The surface covered by this nanobody, on the bacterial AmmeMemoRadiSam system protein A, combined strands with neighbouring loops and helices, and mixed hydrophobic side chains with charged ones.

Target sequence: MNYSKAEKELLLRLARSTIEAHLKGQTPPDPPDPPPALSEPRGVFVSLHRQGRLRGCIGYLEPIKPLLAAVQEMAAAAAFRDPRFPPVRPEELADLHLEISVLSPMQRIFKVEEIEVGKHGLYIERGLARGLLLPQVATQYGWDRLTFLEQTCLKAGMPPDAWKDPDTRIYVFTAEVFTDEPEKPESLTQEPKAP

Starting nanobody: EVQLVESGGGLVRAGGSLRLSCAASLRGYDFASARMGWFRQDPGKEREFVAAIRWINDHTSYPDSVKGRFTISKDNARNAVYLQMNNLKPEDTAVYYCAVSPSVVSDKFPTIYWGQGTQVTVSS

Predicted structure:
């Protein structure tokens, strides 16, 4: 996956305009004649930050909707339907920073050595249980491969050693991540701290 | 936002049948890639997987303990799933829980939501 700068900007503008339209009680506009790559089904997360803190983050795991439609739906969900936070208010909009994470197709693995920390996200499922961690989560916490697996099992509501169960399916994916946040000064290399 | 309403539990003799129903509301989210299913729990034990169905393609799965006896199905118009339980055995006695993993997830929480449970008792 490799989206152009113009395609990334279109998705970020679409996410923001979707939130704005909901705040005004209006229907978000559909982009006319979008680039074909943005019509392909993709899993996606939309993350909102405000004042250096998480403000909402909701995602569509499976690639069953065109990327454009998934981004619109997840932008609205992150802004208004993340149960951890109250709905976004109009006065917050200027302070919101948006991040979009587009997921590659899931690839099943059979050996844990196929996991590359720093490159791969993990998706794990067993029956109804499923959990996903994005690639940046492992690097942000400094996790090794085993810890990443254990934490993904916990995310799915399974024991940390569930990856050893033959009924558990383990998948890797990559994410293309882009944001409307200005480039950070080089002297500020750490993630903003949540209060 | 997610509500699950179960019904159909009760007392039945071994060899008999029951049909459980679960109506789901995923307010603000569609069912596109939702997965729904049933779990059961004996007192003092962990919940055991019983059946699952994928909304988009009707793919079903069952453990060996119920395969061939239990059938999960769905009704798109009612946003409901059903568990048809045939040839019931005393060991099928449990509280049965409806569960849903909706199409949409948070980055922080397990994606399974649970109903309140319905008792199934199989007498010999």
């Amino acid at each position: 996956m490799n989206y152009s700068k113009a395609e990334k900007e279109l998705l970020l503008r679409l996410a923001r305009s979707t939130i704005e339209a909901h705040l005004k009680g209006q229907t978000p506009p559909d982009p006319p004649d979008p680039p074909p790559a943005l019509s392909e089904p993709r899993g996606v997360f939309v993350s909102l930050h405000r004042q250096g803190r998480l403000r909402g983050c909701i995602g569509y795991l499976e690639p069953i909707k065109p990327l454009l439609a998934a981004v619109q739906e997840m932008a609205a969900a992150a802004a208004f339907r993340d149960p951890r936070f109250p709905p976004v208010r109009p006065e917050e909009l200027a302070d919101l920073h948006l991040e979009i994470s587009v997921l590659s197709p899931m690839q099943r693995i059979f050996k844990v050595e196929e996991i590359e920390v720093g490159k791969h996200g993990l998706y794990i499922e067993r029956g109804l249980a499923r959990g996903l961690l994005l690639p940046q989560v492992a690097t942000q916490y400094g996790w090794d491969r085993l810890t990443f697996l254990e934490q993904t099992c916990l995310k799915a509501g399974m024991p940390p050693d569930a990856w050893k169960d033959p009924d558990t399916r383990i998948y890797v994916f990559t994410a293309e991540v882009f944001t409307d946040e200005p480039e950070k000064p080089e002297s500020l290399t750490q993630e903003p701290k949540a209060p | 936002e997610v509500q699950l309403v179960e019904s159909g539990g009760g007392l039945v003799r071994a060899g008999g049948s029951l049909r459980l129903s679960c109506a789901a509301s995923l307010r603000g989210y569609d069912f596109a890639s939702a997965r729904m299913g049933w779990f059961r729990q004996d007192p003092g034990k962990e919940r055991e997987f019983v059946a699952a169905i994928r909304w988009i393609n009707d793919h079903t799965s069952y453990p060996d303990s119920v395969k061939g006896r239990f059938t999960i199905s769905k009704d798109n118009a009612r946003n409901a799933v059903y568990l048809q339980m045939n040839n019931l055995k005393p060991e099928d006695t449990a509280v049965y829980y409806c569960a849903v993993s909706p199409s949409v997830v948070s980055d922080k929480f397990p994606t399974i939501y649970w109903g309140q449970g319905t008792q199934v008792t199989v007498s010999s």

Structures and binding effects were all predicted, and none was measured. Numbering runs sequentially along each chain rather than by an antibody scheme. Substituted residues always belong to the binder, and the residues they touch to the target.

The first mutant changed three CDR3 residues: Ser103 to Gly, Val105 to Tyr and Lys108 to Gly. Ser103 had rested on target Tyr60 and Lys108 on Arg84, while Val105 touched Phe45 and Leu61 and paired its backbone with Gly59. With these substitutions, the complex was predicted to be less stable. No reliable pose emerged to explain why.

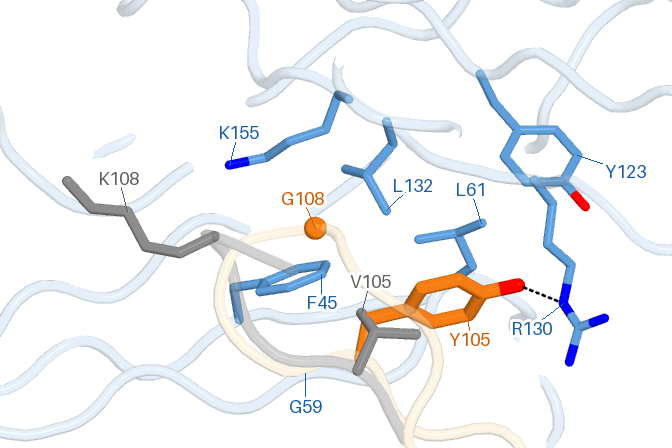
Val105 to Tyr and Lys108 to Gly near target Phe45, Gly59 and Lys155, with old side chains gray, new ones orange and target residues blue. Each close-up shows one of several predicted models, with close polar atoms joined by dashes; only those that persist from model to model count as bonds in the text.

Next came Tyr29 to Ile, Val104 to Glu and Asp107 to Asn. Tyr29 had grazed target Arg81, Val104 lay against Ile58 and Met74, and Asp107 formed a salt bridge with Arg84. The model indicated impaired binding. The pose was uncertain, but placing a carboxylate against hydrophobic residues may have been costly.

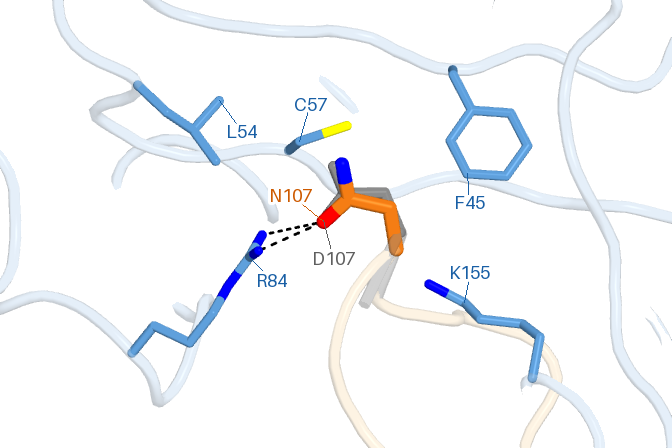
Asp107 to Asn near target Cys57, Arg84 and Lys155.

Ala32 to Ser, Arg35 to Asp and Asp107 to Tyr followed. Ala32 had brushed target Tyr60 and Ile64, Arg35 bridged to Glu62 and Glu125, and Asp107 to Arg84. Our model suggested that the set hindered recognition. It gave no dependable pose, though Asp35 could have been repelled by the two glutamates.

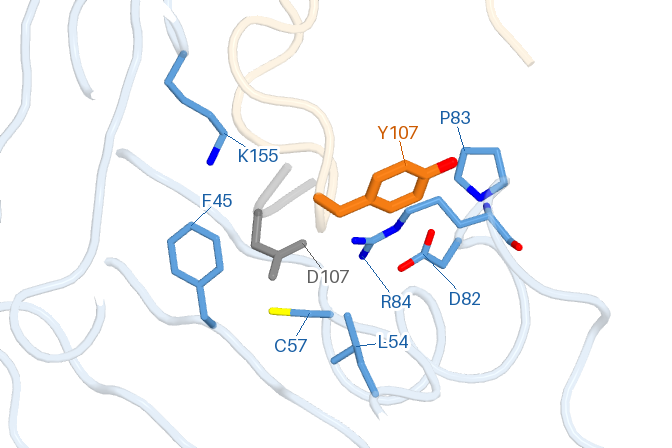
Asp107 to Tyr, overlaid on the earlier pose, near target Cys57 and Arg84.

Another mutant combined Arg35 to Leu, Val104 to Trp and Pro110 to Phe. Arg35 had held its salt bridges close to the target's positive Arg130, Val104 touched Ile58 and Met74, and Pro110 scarcely reached Lys155. Predicted affinity was higher, and this became the working design. Leu35 lay on target Leu128 and Arg130, Trp104 added Tyr60, Glu73 and Ala77, and Phe110 settled against Leu61, Tyr123 and residues 130 to 132. Greater burial and less like-charge repulsion probably outweighed the lost salt bridges.

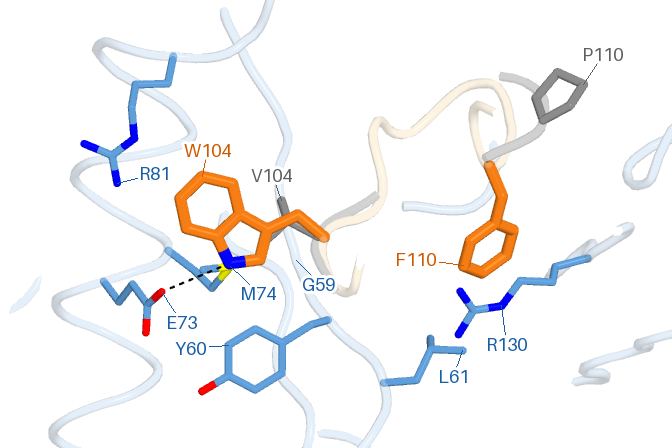
Val104 to Trp and Pro110 to Phe near target Tyr60, Leu61, Met74 and Arg130.

Ser101 to Ala, Ser103 to Tyr and Phe109 to His were tried together. Ser101 had hydrogen-bonded to target Arg130, Ser103 skimmed Gly59 and Tyr60, and Phe109 skimmed Lys155. Carrying them, the binder was greatly impaired in predicted binding. With no trustworthy pose, a lost hydroxyl at 101 and crowding at 103 were only possible explanations.

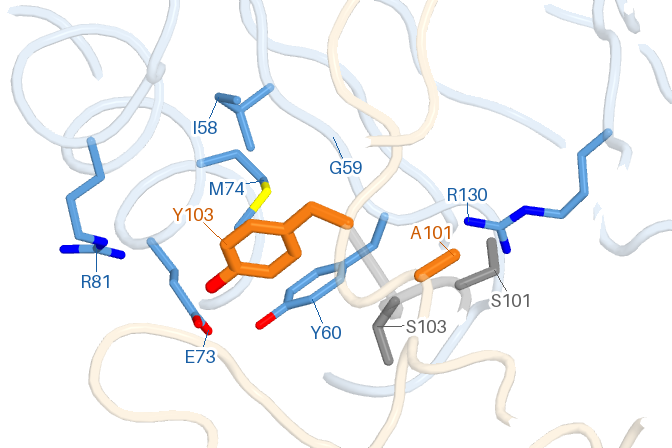
Ser103 to Tyr and Ser101 to Ala near target Gly59, Tyr60 and Arg130.

Gly37 to Gln and Phe109 to Tyr altered residues in faint contact with target Leu128 and Lys155, respectively. The modelled complex was much less stable and had no settled pose. Such light contacts did not explain the loss.

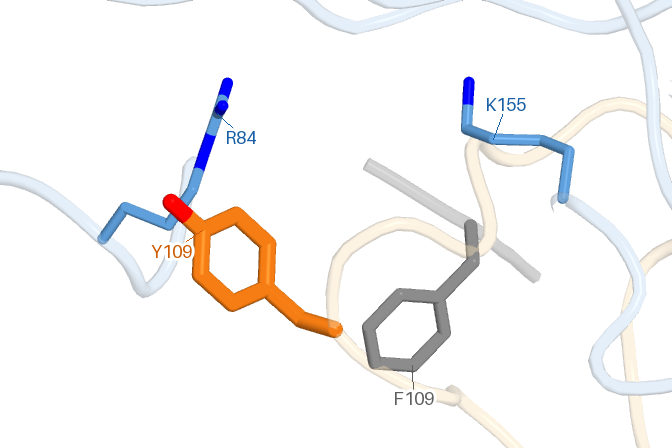
Phe109 to Tyr, overlaid on the earlier pose, near target Arg84 and Lys155.

Ser33 to Thr was then joined with Ser103 to Gly and Lys108 to Gly. Ser33 had rested on target Glu62, while Ser103 only skirted Gly59 and Tyr60, and Lys108 only skirted Lys155. The model reported greatly improved binding, and all three were kept. Thr33 reached target Tyr60 and Ile64 as well, and Gly108 made a backbone hydrogen bond with Leu132. The glycines may have let CDR3 sit closer. Both had appeared in the first mutant, so their companions evidently mattered.

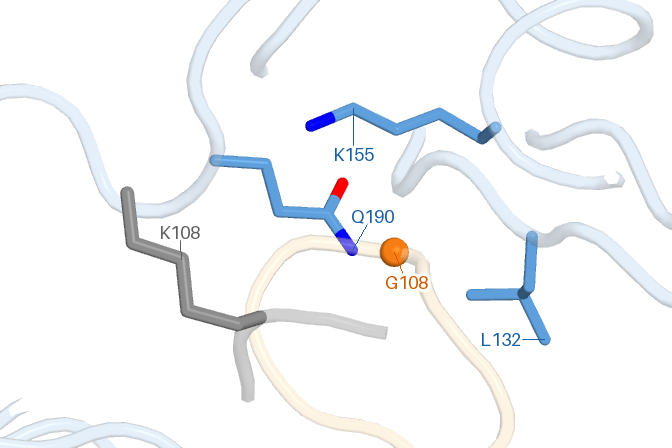
Lys108 to Gly, with the old binder overlaid on the new pose, near target Leu132 and Lys155.

The next mutant carried Tyr29 to Gly, Thr33 to Ser and Arg54 to Ser. Tyr29 had grazed target Arg81, Thr33 covered Tyr60, Glu62 and Ile64, and Arg54 in CDR2 bridged to Glu62 and Glu125. Our model suggested that recognition suffered severely. Gly29 and Ser54 made no lasting contact, and Ser33 kept only Glu62, so lost packing and charge pairing probably both contributed.

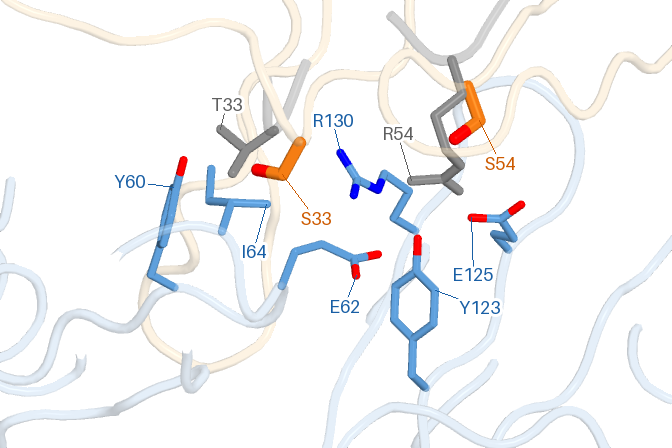
Thr33 to Ser and Arg54 to Ser near target Tyr60, Glu62, Ile64 and Glu125.

Leu35 to Tyr, Asp107 to Pro and Ile112 to Leu came next. Leu35 had lain on target Leu128 and Arg130, Asp107 paired with Arg84 and Lys155, and Ile112 brushed Leu128. Afterwards, computed affinity was far lower. Tyr35 hydrogen-bonded to target Glu125, Pro107 met Phe45, Cys57 and Leu132, and Leu112 packed on Leu128. However, binder residues 30 and 32 left Ile64, and Thr33 left Tyr60, suggesting that CDR1 had been displaced.

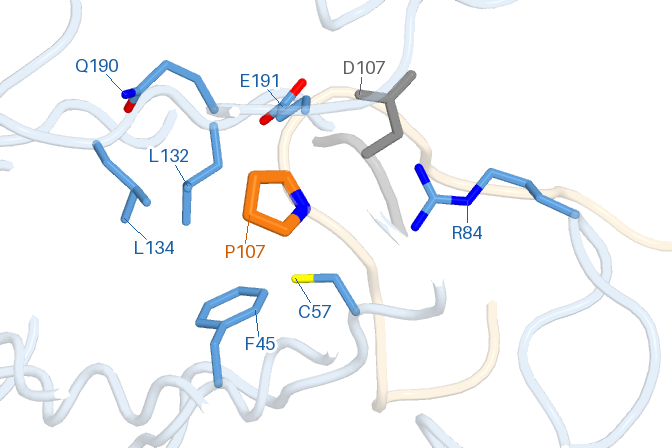
Asp107 to Pro near target Phe45, Cys57, Arg84 and Leu132.

Asp107 to Arg and Phe109 to Leu replaced the partner of target Arg84 and Lys155, and a ring resting on Lys155 and Lys193. Relative to the working design, predicted binding was impaired. Arg107 lay beside Arg84, where repulsion was likely, and Leu109 retained only Lys155.

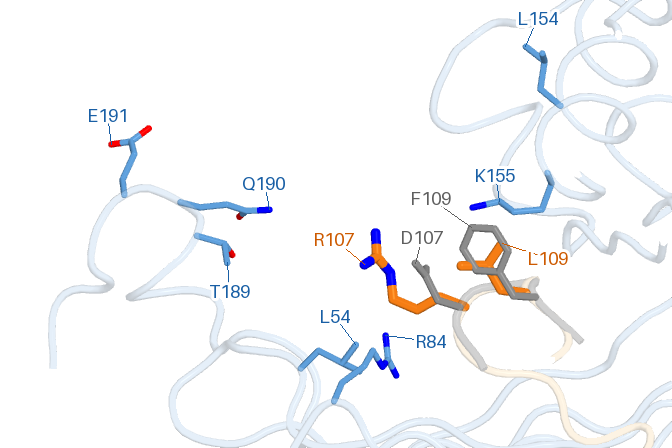
Asp107 to Arg and Phe109 to Leu near target Leu54, Arg84 and Lys155.

Ser106 to Ile and Asp107 to Gly removed Ser106's hydrogen bonds to target Asp82 and Arg84, along with Asp107's two salt bridges. The complex was predicted to be more stable, and both were carried forward. Ile106 packed against target Ile58 and Pro83, Gly107 made little contact, and binder Trp104 gained Tyr60. Hydrophobic burial, perhaps helped by glycine's flexibility, seemed to repay the polar losses.

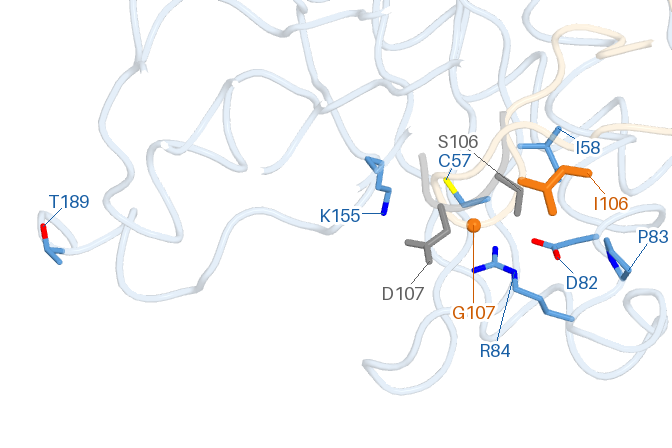
Asp107 to Gly and Ser106 to Ile near target Ile58, Pro83 and Arg84.

Leu35 to Ala, Gly103 to Asp and Ile106 to Phe followed. Leu35 had touched target Glu125, Leu128 and Arg130, Gly103 lay lightly by Gly59 and Tyr60, and Ile106 covered Ile58 and Pro83. The model returned sharply impaired binding. Asp103 gained a salt bridge with target Arg130, but Ala35 made only faint contact, Phe106 traded Ile58 for Arg84, and CDR1 lost packing on Tyr60 and Ile64. Poorer fit apparently outweighed the new charge pair.

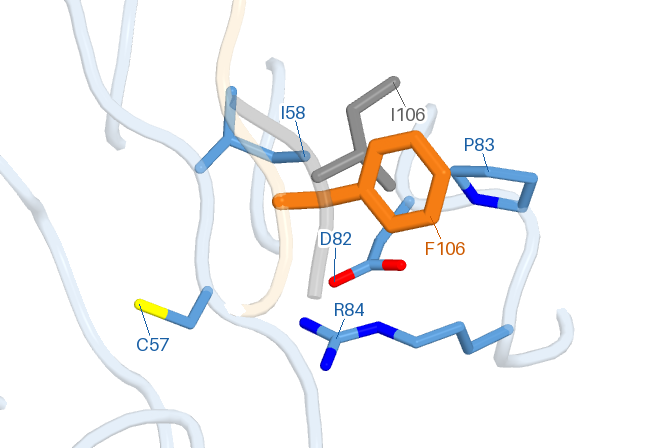
Ile106 to Phe near target Ile58, Pro83 and Arg84.

Thr33 to Asp and Leu35 to Arg put charges into CDR1, where Thr33 had touched target Tyr60, Glu62 and Ile64, and Leu35 had touched Glu125, Leu128 and Arg130. Our model suggested that the pair strongly hindered recognition. Asp33 kept only Tyr60, perhaps repelled by Glu62. Arg35 bridged to Glu125 but sat near Arg130, and binder Arg54 lost its own bridge to Glu125, as though the arginines competed.

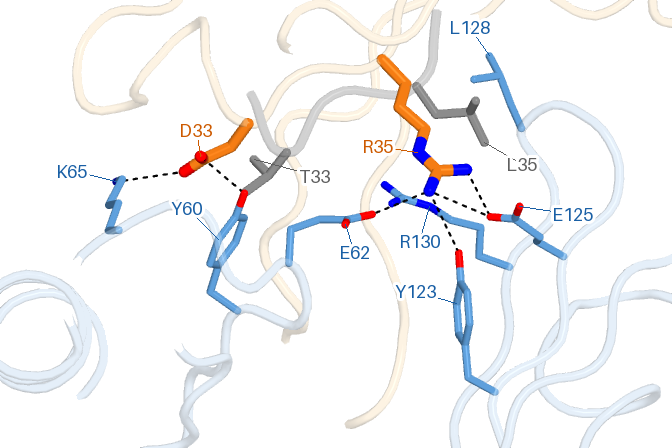
Leu35 to Arg and Thr33 to Asp near target Tyr60, Glu62, Glu125 and Arg130.

Tyr29 to Trp, Gly107 to Ser and Gly108 to Leu enlarged three residues that had barely reached the target, near Arg81, Cys57 and Leu132, respectively. Predicted affinity fell steeply. Trp29 packed on target Ile58, Ala77 and Arg81, Ser107 hydrogen-bonded to Cys57 and Arg84, and Leu108 reached Phe45 and Leu134. Binder Trp104, however, lost Met74, so the added bulk may have unseated it.

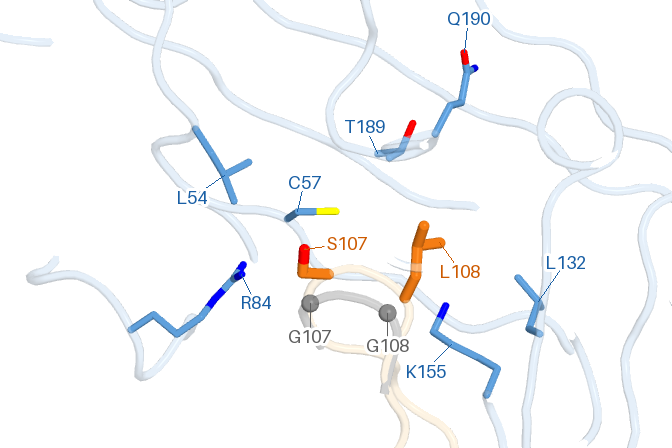
Gly108 to Leu and Gly107 to Ser near target Cys57, Arg84 and Leu132.

Met36 to Leu was paired with Phe110 to Ile. Met36 had grazed target Leu128, whereas Phe110 lay among Leu61, Tyr123, Arg130, Gly131 and Leu132. Carrying these, the binder was expected to bind much more weakly. Leu36 still grazed Leu128, but Ile110 kept only Arg130, making loss of the ring the likelier cause.

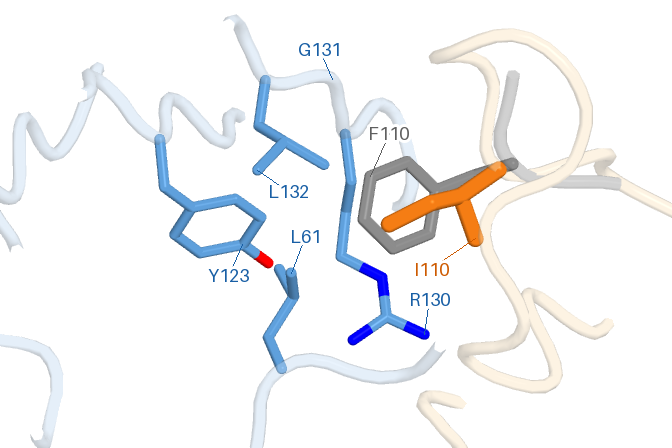
Phe110 to Ile near target Leu61, Tyr123, Arg130 and Leu132.

Asp30 to Gln, Arg54 to Asp and Ser101 to Gly changed residues that had engaged target Ile64, Glu125 and Arg130, respectively. The complex was computed to be far less stable. No credible pose was found, but Asp54 would probably have faced Glu125 with a like charge, and Gly101 lacked serine's hydroxyl.

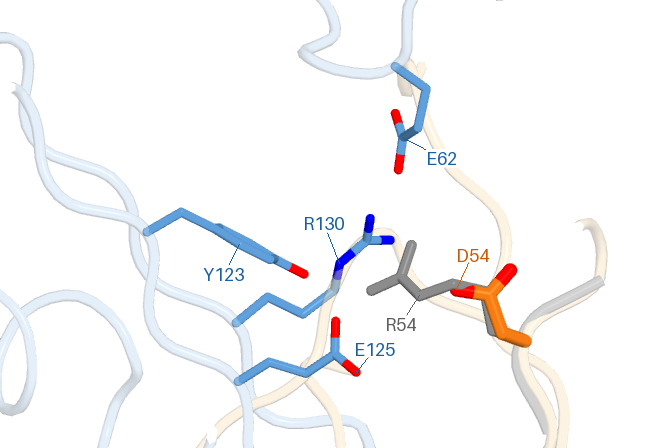
Arg54 to Asp, overlaid on the earlier pose, near target Glu62, Glu125 and Arg130.

Asp30 to Thr, Val105 to Tyr and Phe109 to Ser were also combined. Asp30 had packed on target Ile64, Val105 on Phe45 and Phe109 on Lys155. The model indicated improved binding, and the substitutions were kept. Thr30 and Ser109 made little or no contact, while Tyr105 retained Phe45 and the backbone bond to Gly59, and both packed against and hydrogen-bonded to Lys155. It may have taken over from Phe109, which was still present when Tyr105 appeared in the first mutant.

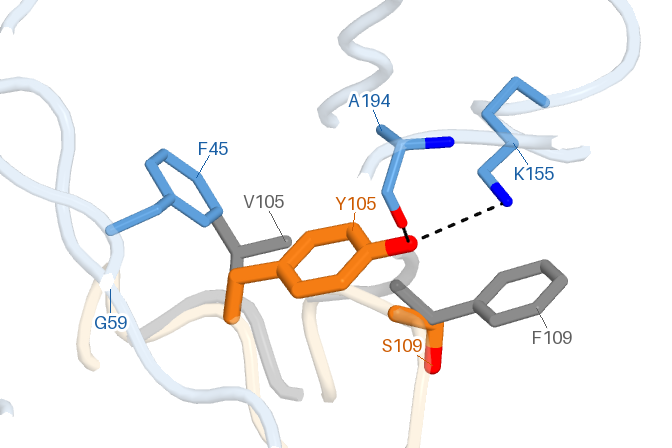
Val105 to Tyr and Phe109 to Ser near target Phe45, Gly59 and Lys155.

That mutant was the best overall, with predicted binding far better than at the start and a confidently modelled interface.

Final nanobody: EVQLVESGGGLVRAGGSLRLSCAASLRGYTFATALMGWFRQDPGKEREFVAAIRWINDHTSYPDSVKGRFTISKDNARNAVYLQMNNLKPEDTAVYYCAVSPGWYIGGSFTIYWGQGTQVTVSS

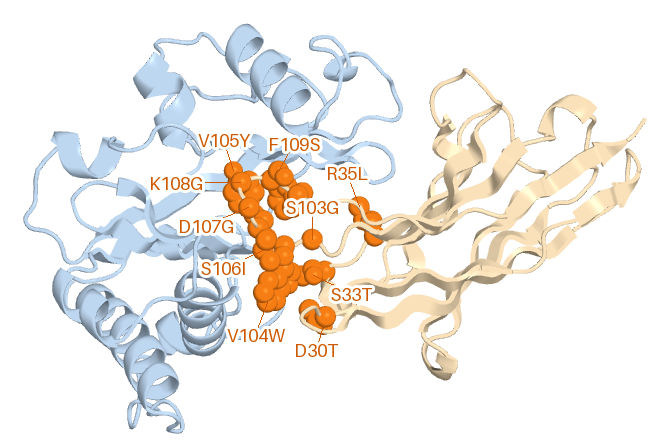
The whole final complex, with the target pale blue, the binder pale orange and side chains that differ from the start as orange spheres.

For this target, the predictions favored a largely hydrophobic CDR3: Trp104 against target Ile58, Tyr60 and Met74, Tyr105 by Phe45 and Lys155, Ile106 on Ile58 and Pro83, and Phe110 on Leu61, Arg130 and Leu132. They favored glycines at binder positions 103, 107 and 108, and modest uncharged side chains in CDR1, with Thr33 on target Tyr60 and Ile64 and Leu35 on Leu128. The main polar anchors were binder Arg54 with target Glu125, Ser101 with Arg130, and the backbone of Tyr105 with Gly59.

The predictions disfavored charge at binder positions 33, 35 and 104, a positive residue beside target Arg84, bulk in place of the glycines, and loss of Arg54, Ser101 or the ring at 110. Because substitutions always came in groups, each individual preference remains an inference.